# Editing a minibinder against a Ferrovum Smr domain-containing protein

The target was an Smr domain-containing protein from unclassified Ferrovum.

Target sequence: MPTAHTSYIKIDLERGQPTVEEAIDFFEGYLIRAEELKVRALLVLHGYGSSGQGGYIRRRFRELLLTNEWANRVNEYIFGEECKHLTGLKLSALLRKELNKERFINNPGCTLLLLKHIELRF

Starting binder sequence: MSEELARRFIEAMRAFQEAYAEHRPSSEDGKELKRFVFRALEDLARTGDGEAFERLLEEARPRFEEASRKIIESVLEAFRSA

Co-folded model of the target and the binder:
């Protein structure tokens, strides 16, 4: 059975005020190893851009998603500001609680990734 | 991979991110450090051998500048404490 730490990882890309290159490097470290950790989702906190650094990280991160840079590992991504509700998403109770805590719905500062190597329930 | 190892992996990764931002190694040393630490984490995930991971990081410290050594120490502390 999966453990409490295997359903998702929360990643704060702004932690430590990194450069954009550093933020992406660390994100890729998490992504590459998510399969071996049996992680089904990544909740990515990249900021919205009022500080400028968060805006550059958000822009580059989402650009890479939109151009399918990580399509071999990412099945679906949901931008917080485009998410109106969580109904219909196959999410663990722990992840739902964390999304509520982060105020994910209508939040342009975060993105939710659903990873491929995890079975999808339809 | 065990739940304990997965948790320790995540804490080590978080510590690496935080310590890198705090200590800011030189560009050349930082690139080598990132390559080394990500490789060590990959080996840990593949083998499950936490003792080998710790030994690898400890043995690598003399190859790096002081800032990078402090980063390695932070990663080791986080991994051991998780």
């Amino acid at each position: 059975m999966p453990t409490a730490h295997t359903s998702y990882i929360k990643i704060d890309l702004e932690r430590g005020q990194p450069t954009v290159e550093e933020a992406i490097d660390f994100f890729e470290g998490y992504l590459i190893r998510a399969e071996e950790l049996k992680v089904r989702a990544l909740l990515v906190l990249h900021g919205y851009g009022s500080s400028g650094q968060g805006g550059y990280i958000r822009r580059r991160f989402r650009e890479l998603l939109l151009t399918n840079e990580w399509a071999n590992r990412v099945n679906e991504y949901i931008f917080g500001e485009e998410c109106k509700h969580l109904t219909g998403l196959k999410l663990s109770a722990l992840l739902r609680k964390e999304l509520n805590k982060e105020r994910f719905i209508n939040n342009p500062g975060c993105t939710l990734l659903l990873l491929k190597h995890i079975e999808l329930r339809f | 991979m065990s739940e304990e190892l997965a948790r320790r992996f995540i804490e080590a990764m978080r510590a690496f991110q935080e310590a890198y931002a705090e200590h800011r190694p030189s560009s050349e040393d930082g690139k080598e450090l990132k390559r080394f630490v990500f490789r060590a984490l990959e080996d840990l995930a593949r083998t499950g051998d936490g003792e080998a991971f710790e030994r690898l990081l400890e043995e690598a410290r003399p190859r790096f500048e002081e800032a990078s050594r402090k980063i390695i120490e932070s990663v080791l502390e986080a991994f051991r404490s998780a």

All structures and binding outcomes described here were computed, not measured.

## Round 1: glutamine 17 to phenylalanine

Changing binder glutamine 17 to phenylalanine greatly weakened the predicted interaction, and the starting design remained the template. Gln17, in the first helix, had hydrogen-bonded to the backbone of target Asp12 and rested against target Phe26. The variant could not be placed reliably on the target. A phenyl ring cannot replace the amide's hydrogen bond, and its bulk may also have fitted poorly.

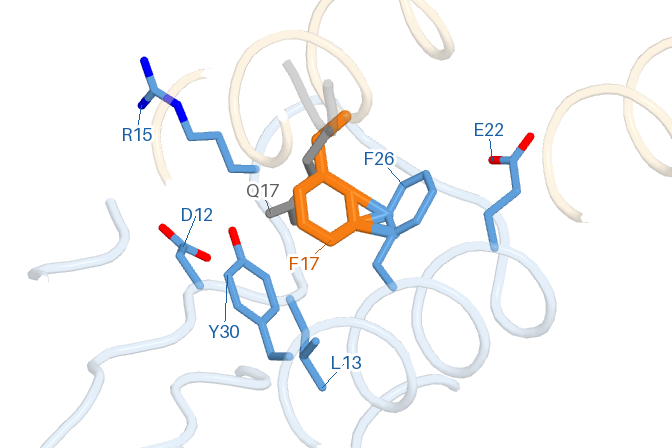
Glutamine 17 to phenylalanine near target Asp12 and Phe26, with the old side chain gray, the new one orange and target residues blue. Only one of the repeated predictions is pictured each time, with dashes for its possible hydrogen bonds; the discussion ignores those that don't recur across predictions.

## Round 2: methionine 13 to arginine, glutamine 17 to lysine, arginine 39 to aspartate

Judged against the template, these edits brought a large reduction in predicted binding and were discarded. Binder Met13, in the first helix, had lain against target Gly29 and Tyr30, while Arg39, in the second, had no consistent contact. No dependable complex emerged. Placing two positive charges at the previously uncharged positions 13 and 17 was a plausible cause, although no edit was isolated.

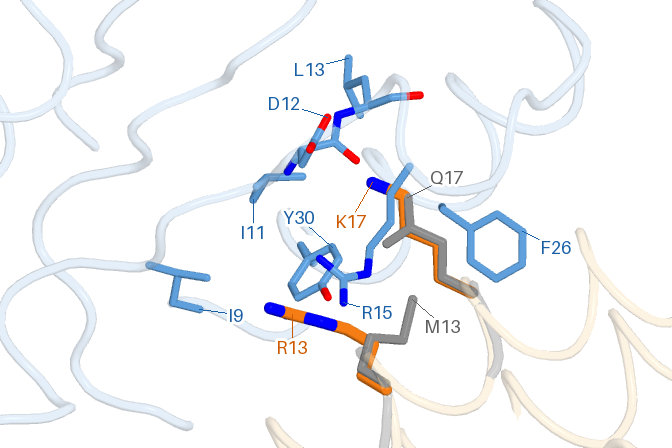
Methionine 13 to arginine and glutamine 17 to lysine, overlaid on the template's pose near target Asp12, Phe26 and Tyr30.

## Round 3: alanine 21 to glycine

With alanine 21 changed to glycine, the binder was predicted to engage the target far better, and this variant became the template. Ala21, late in the first helix, had pressed against target Gly16, whereas Gly21 only grazed it. Binder Gln17 gained contact with target Arg15, and binder Phe38 with target Arg33. Removing the methyl group may have let the helix settle more comfortably against the target loop, outweighing glycine's usual cost to helix stability.

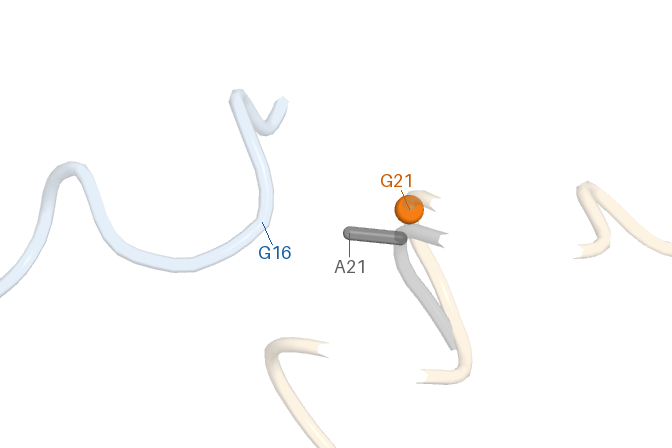
Alanine 21 to glycine beside target Gly16.

## Round 4: alanine 6 to lysine, glutamine 17 to asparagine, glutamate 66 to proline

The binder received these three edits together, and a severe impairment of predicted binding followed. The template was kept. Binder Ala6 had lightly brushed target Thr6 and Leu37, and Gln17 had hydrogen-bonded to both the Asp12 backbone and Tyr30 of the target. The variant's position was unresolved. Asparagine may have been too short for those bonds, but proline could also have disrupted the fourth helix, where Glu66 had no steady target contact.

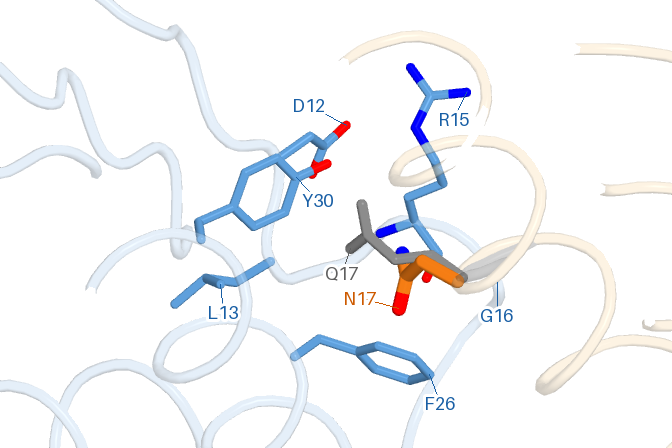
Glutamine 17 to asparagine, overlaid on the template's pose near target Asp12, Arg15 and Tyr30.

## Round 5: arginine 14 to isoleucine, glutamate 18 to phenylalanine, tyrosine 20 to phenylalanine

Once these edits were introduced, the design became a much weaker predicted binder and was set aside. Binder Arg14 had hydrogen-bonded to the backbone of target Lys10, Glu18 had touched target Arg15, and Tyr20 had met target Glu22 and Phe26. No trustworthy binding mode remained. All three edits removed polar groups from the first helix, which probably suited this partly charged surface poorly.

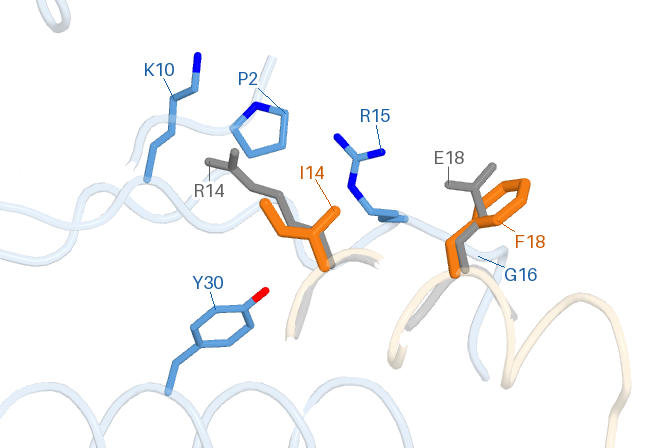
Arginine 14 to isoleucine and glutamate 18 to phenylalanine near target Lys10 and Arg15.

## Round 6: glutamate 42 to aspartate

Changing glutamate 42 to aspartate left the predicted interaction essentially alone, and the template stood. Both residues formed a salt bridge from the binder's second helix to target Arg33. The long, flexible arginine could apparently reach the shorter acid as well.

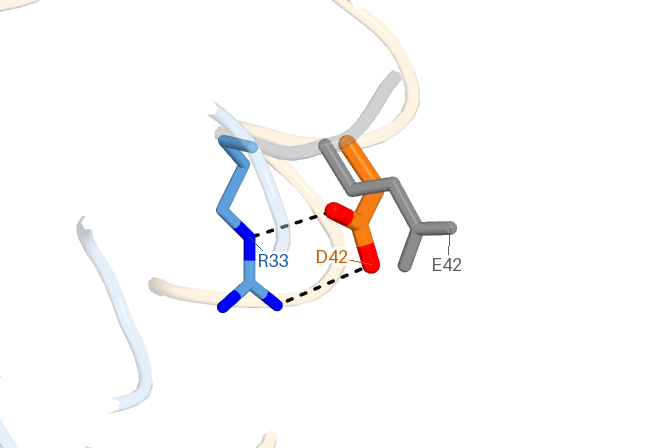
Glutamate 42 to aspartate beside target Arg33.

## Round 7: phenylalanine 9 to leucine, isoleucine 10 to valine, phenylalanine 38 to tyrosine

The effect on predicted binding was an improvement, and all three edits entered the template. The smaller binder residues Leu9 and Val10 kept their predecessors' contacts, the former with target Arg33 and Leu37 and the latter with target Ile9. Binder Phe38 had touched target Asp25, Phe26, Gly29 and Arg33, but Tyr38 retained only Gly29.

Elsewhere, binder Ala6 closed on target Leu37, Arg14 reached target Tyr30, and Gln17 added a hydrogen bond to the target Arg15 backbone. Binder Glu3 lost target Ala4, Tyr20 lost target Glu22, and Glu42 lost its salt bridge. Closer seating of the first helix may have outweighed these losses, but no single edit could be credited.

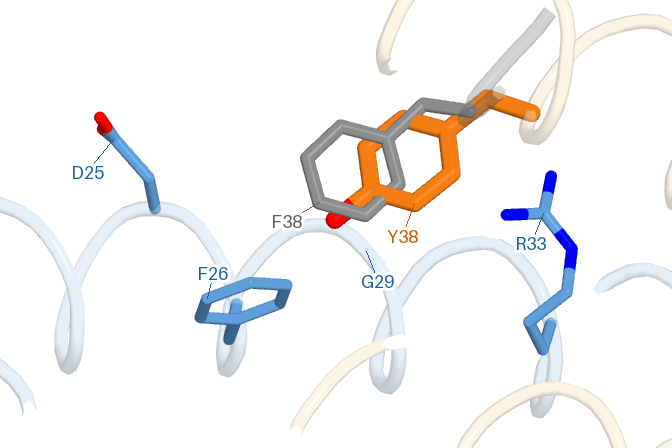
Phenylalanine 38 to tyrosine near target Asp25, Phe26, Gly29 and Arg33.

## Round 8: leucine 9 to phenylalanine, methionine 13 to glutamine, arginine 24 to asparagine

With these edits, engagement was predicted to be badly impaired, so none was retained. Binder Arg24, in the loop after the first helix, had formed a salt bridge with target Glu22 and a hydrogen bond to the backbone of target Gln17. The variant had no reliable placement. Because earlier templates had tolerated Phe9, the likelier causes were the loss of arginine's charge and reach or the polar replacement for Met13.

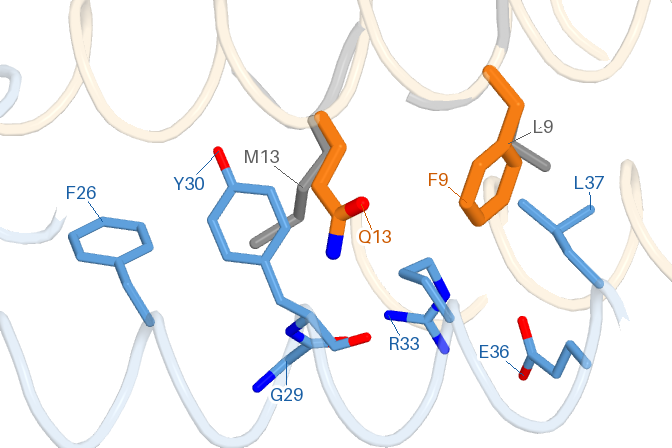
Methionine 13 to glutamine and leucine 9 to phenylalanine, overlaid on the template's pose near target Gly29, Tyr30, Arg33 and Leu37.

## Round 9: methionine 13 to proline, glutamine 17 to asparagine, leucine 41 to alanine

These changes were followed by a steep fall in predicted binding, and the template stayed. Binder Leu41, in the second helix, had leaned on target Arg33, and alanine offered less surface for that contact. Proline could have kinked the first helix one turn before the shortened amide at position 17. With the complex unresolved, these explanations could not be separated.

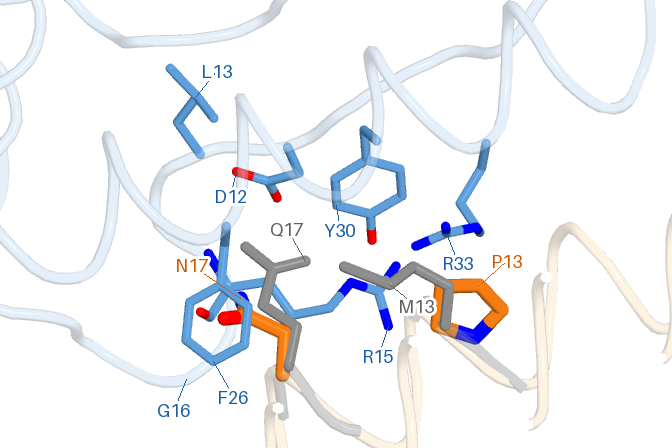
Glutamine 17 to asparagine and methionine 13 to proline, overlaid on the template's pose near target Asp12, Phe26 and Tyr30.

## Round 10: valine 10 to phenylalanine, tyrosine 20 to threonine, leucine 41 to glutamine

These edits made the design a far weaker predicted binder and were dropped. Binder Phe10 kept valine's contact with target Ile9 and added Tyr30, Arg33 and Leu37. Thr20 still touched target Phe26, but Gln41 scarcely reached target Arg33. Meanwhile, binder Leu9, Gln17 and Tyr38 lost their packing against target Leu37, Tyr30 and Gly29, respectively. The new ring may have gained its contacts by wedging its neighbors away.

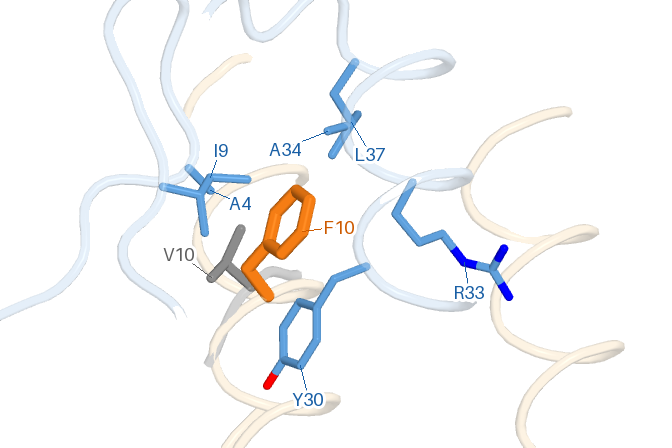
Valine 10 to phenylalanine among target Ile9, Tyr30, Arg33 and Leu37.

## Round 11: methionine 13 to phenylalanine, alanine 45 to leucine, serine 74 to alanine

This combination sharply weakened the predicted interaction and was not adopted. Binder Met13 had lain on target Gly29 and Tyr30, and Ala45, in the second helix, on target Glu36. Ser74, in the fourth helix, had no regular contact. The variant gave no convincing complex, perhaps because a rigid ring at 13 or a larger residue at 45 crowded the target helix.

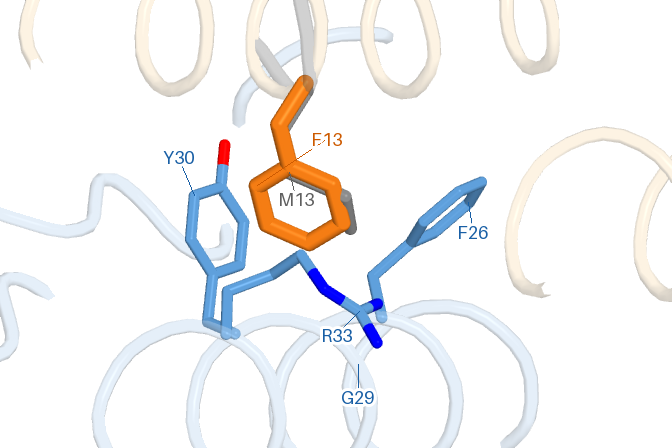
Methionine 13 to phenylalanine, overlaid on the template's pose near target Gly29 and Tyr30.

## Round 12: methionine 13 to tyrosine, tyrosine 20 to isoleucine, arginine 24 to histidine

Relative to the template, which was retained, predicted binding dropped greatly. The binder's placement became uncertain. Tyrosine again put a ring where flexible Met13 had fitted, isoleucine removed the aromatic partner of target Phe26, and the shorter, mostly neutral histidine was unlikely to sustain the salt bridge to target Glu22. Any of these could have contributed.

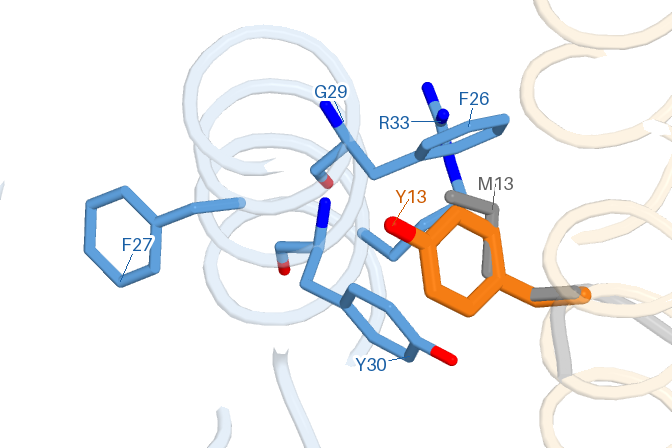
Methionine 13 to tyrosine, overlaid on the template's pose near target Phe26, Gly29 and Tyr30.

## Round 13: serine 2 to threonine

With serine 2 changed to threonine, engagement was predicted to be preserved, and the template was unchanged. Neither residue, in the binder's N-terminal loop, made lasting contact with the target, so the added methyl group probably had little to affect.

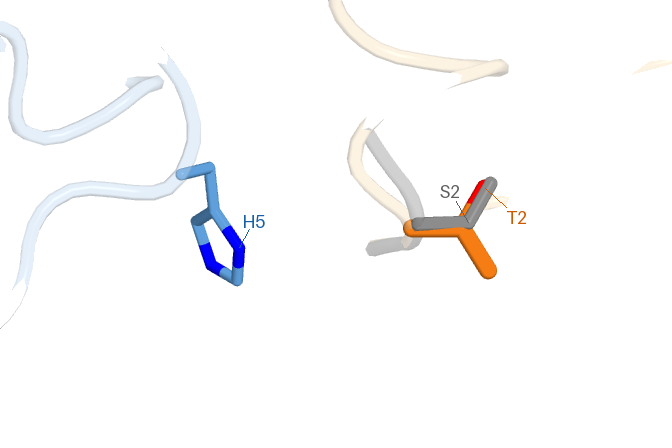
Serine 2 to threonine near target His5.

## Round 14: glutamate 42 to proline

The binder was changed from glutamate 42 to proline, and a large predicted impairment followed. The edit was rejected. Glu42 had sat against target Glu36 despite their like charges. Pro42 removed that repulsion and touched both target Arg33 and Glu36, yet binder Gln17 lost its packing against target Tyr30. Proline lacks the backbone hydrogen that a helix relies on, so it may have distorted the second helix and shifted the wider interface.

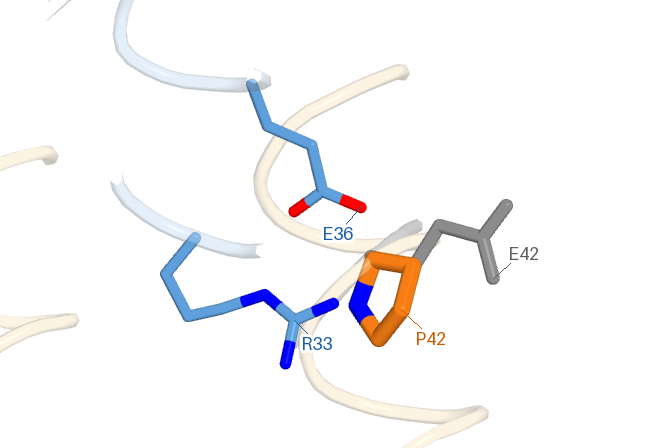
Glutamate 42 to proline beside target Arg33 and Glu36.

## Round 15: glutamine 17 to asparagine, glutamate 42 to aspartate, serine 68 to alanine

Once edited in this way, the design became a much weaker predicted binder, and the template was kept. No clear binding mode emerged. Binder Asp42 had been neutral on an earlier template, and Ser68, in the fourth helix, made no steady target contact. Asn17 was therefore the main suspect. Though chemically like glutamine, it may have been too short to link target Asp12, Arg15 and Tyr30.

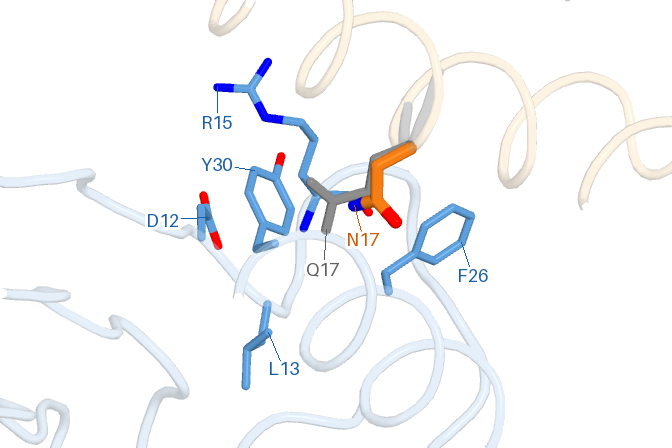
Glutamine 17 to asparagine, overlaid on the template's pose near target Asp12, Arg15, Phe26 and Tyr30.

## Round 16: serine 2 to proline, glutamate 18 to glycine, tyrosine 38 to methionine

These edits left the predicted interaction about the same and were not carried forward. Binder Pro2 brushed target Ala4. Gly18 gave up glutamate's salt bridge to target Arg15, and Met38 only skimmed target Gly29, on which tyrosine had rested, and Arg33. Binder Gln17 also lost its hydrogen bond to the target Arg15 backbone. These contacts appeared dispensable, although the edits may have offset one another.

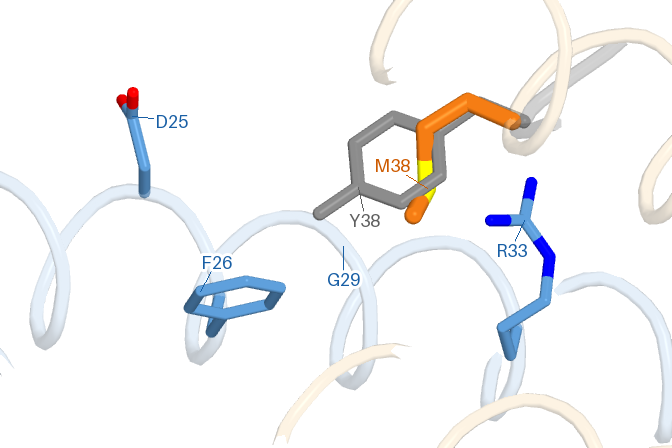
Tyrosine 38 to methionine near target Gly29 and Arg33.

## Round 17: glutamate 3 to threonine, glutamine 17 to tryptophan, leucine 41 to tyrosine

The effect on predicted binding was a large reduction, so the template remained. Binder Glu3 had touched target His5, and Leu41 had touched target Arg33. The variant could not be positioned with confidence. As in round 1, a bulky ring had replaced the Gln17 amide, which may have been enough, though the other edits could have contributed.

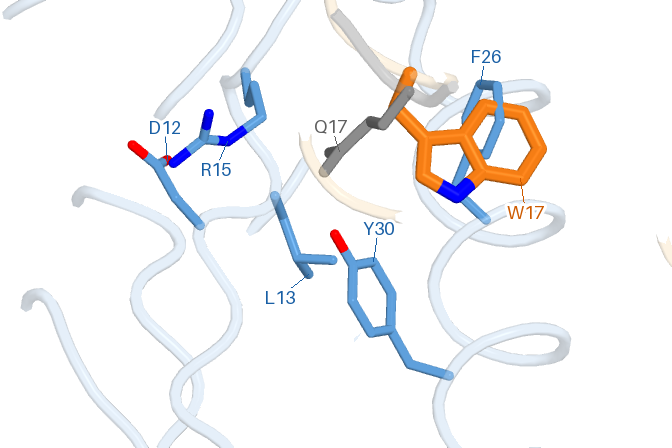
Glutamine 17 to tryptophan, overlaid on the template's pose near target Asp12, Arg15, Phe26 and Tyr30.

## Round 18: leucine 9 to tyrosine

With leucine 9 changed to tyrosine, engagement was predicted to suffer severely, and the edit was discarded. Binder Leu9 had fitted against target Arg33 and Leu37, but Tyr9 yielded no dependable complex. Phenylalanine had made the same contacts in earlier templates, so a ring alone was an unlikely explanation. The hydroxyl may have been too long or too polar for this site.

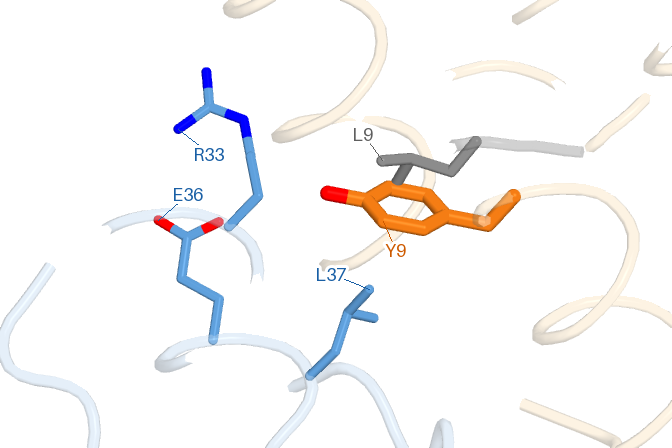
Leucine 9 to tyrosine, overlaid on the template's pose near target Arg33, Glu36 and Leu37.

## Round 19: arginine 14 to glutamine, glutamine 17 to histidine, tyrosine 20 to methionine

These three changes were followed by a large loss of predicted binding and were not kept. Binder Gln14 still touched target Tyr30 but lost the hydrogen bond to the target Lys10 backbone. His17 retained contacts with target Arg15 and Phe26 but lost the bonds to Asp12 and Tyr30. Met20 stayed on target Phe26, while binder Met13 gained target Arg33 and Leu41 lost it. The missing hydrogen bonds probably mattered, since relieving the repulsion between binder Arg14 and target Arg15 did not compensate.

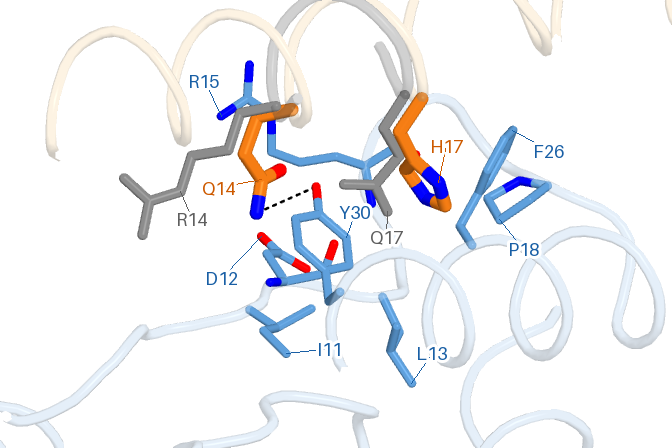
Glutamine 17 to histidine and arginine 14 to glutamine near target Asp12, Arg15, Phe26 and Tyr30.

## The final design and the target's preferences

The best design came from round 7 and differed from the start by Leu9, Val10, Gly21 and Tyr38. It was predicted to bind far better than the starting design, with a confidently modelled interface.

Final binder sequence: MSEELARRLVEAMRAFQEAYGEHRPSSEDGKELKRFVYRALEDLARTGDGEAFERLLEEARPRFEEASRKIIESVLEAFRSA

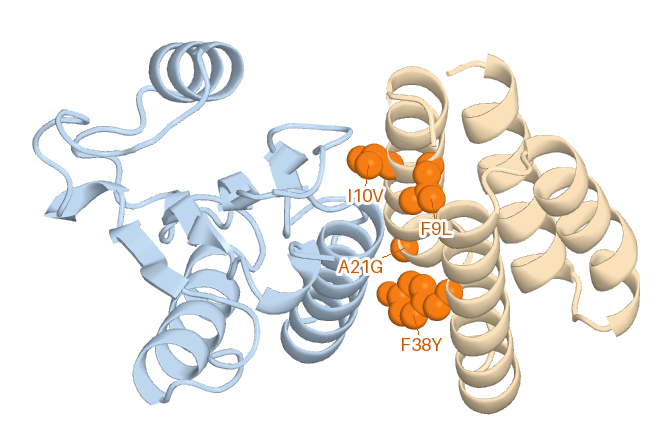
The final complex, with the target pale blue, the binder pale orange and side chains that differ from the start shown as orange spheres.

The predictions favored a first helix seated closely against the target. At binder position 17 they favored glutamine, whose amide reached target Tyr30 and the backbone of Asp12 and Arg15. Every variant that replaced it fared much worse, although only phenylalanine was tried alone. Glycine was preferred to alanine at 21, opposite target Gly16.

Moderately sized nonpolar side chains suited binder positions 9, 10 and 13: leucine against target Arg33 and Leu37, valine against Ile9, and flexible methionine against Gly29 and Tyr30. The predictions also supported keeping binder Arg14 for the target Lys10 backbone, Tyr20 for Phe26, Arg24 for Glu22 and Leu41 for Arg33. The evidence for these four, and for positions 10 and 13, came only from combined edits. Binder positions 2, 18 and 38 appeared more tolerant, and 42 accepted either acid when paired with target Arg33.

The predictions argued against tyrosine at binder position 9, proline at 42 and, less directly, rings at 10 and 13. Extra contacts at an edited residue were no advantage when the surrounding interface lost its fit.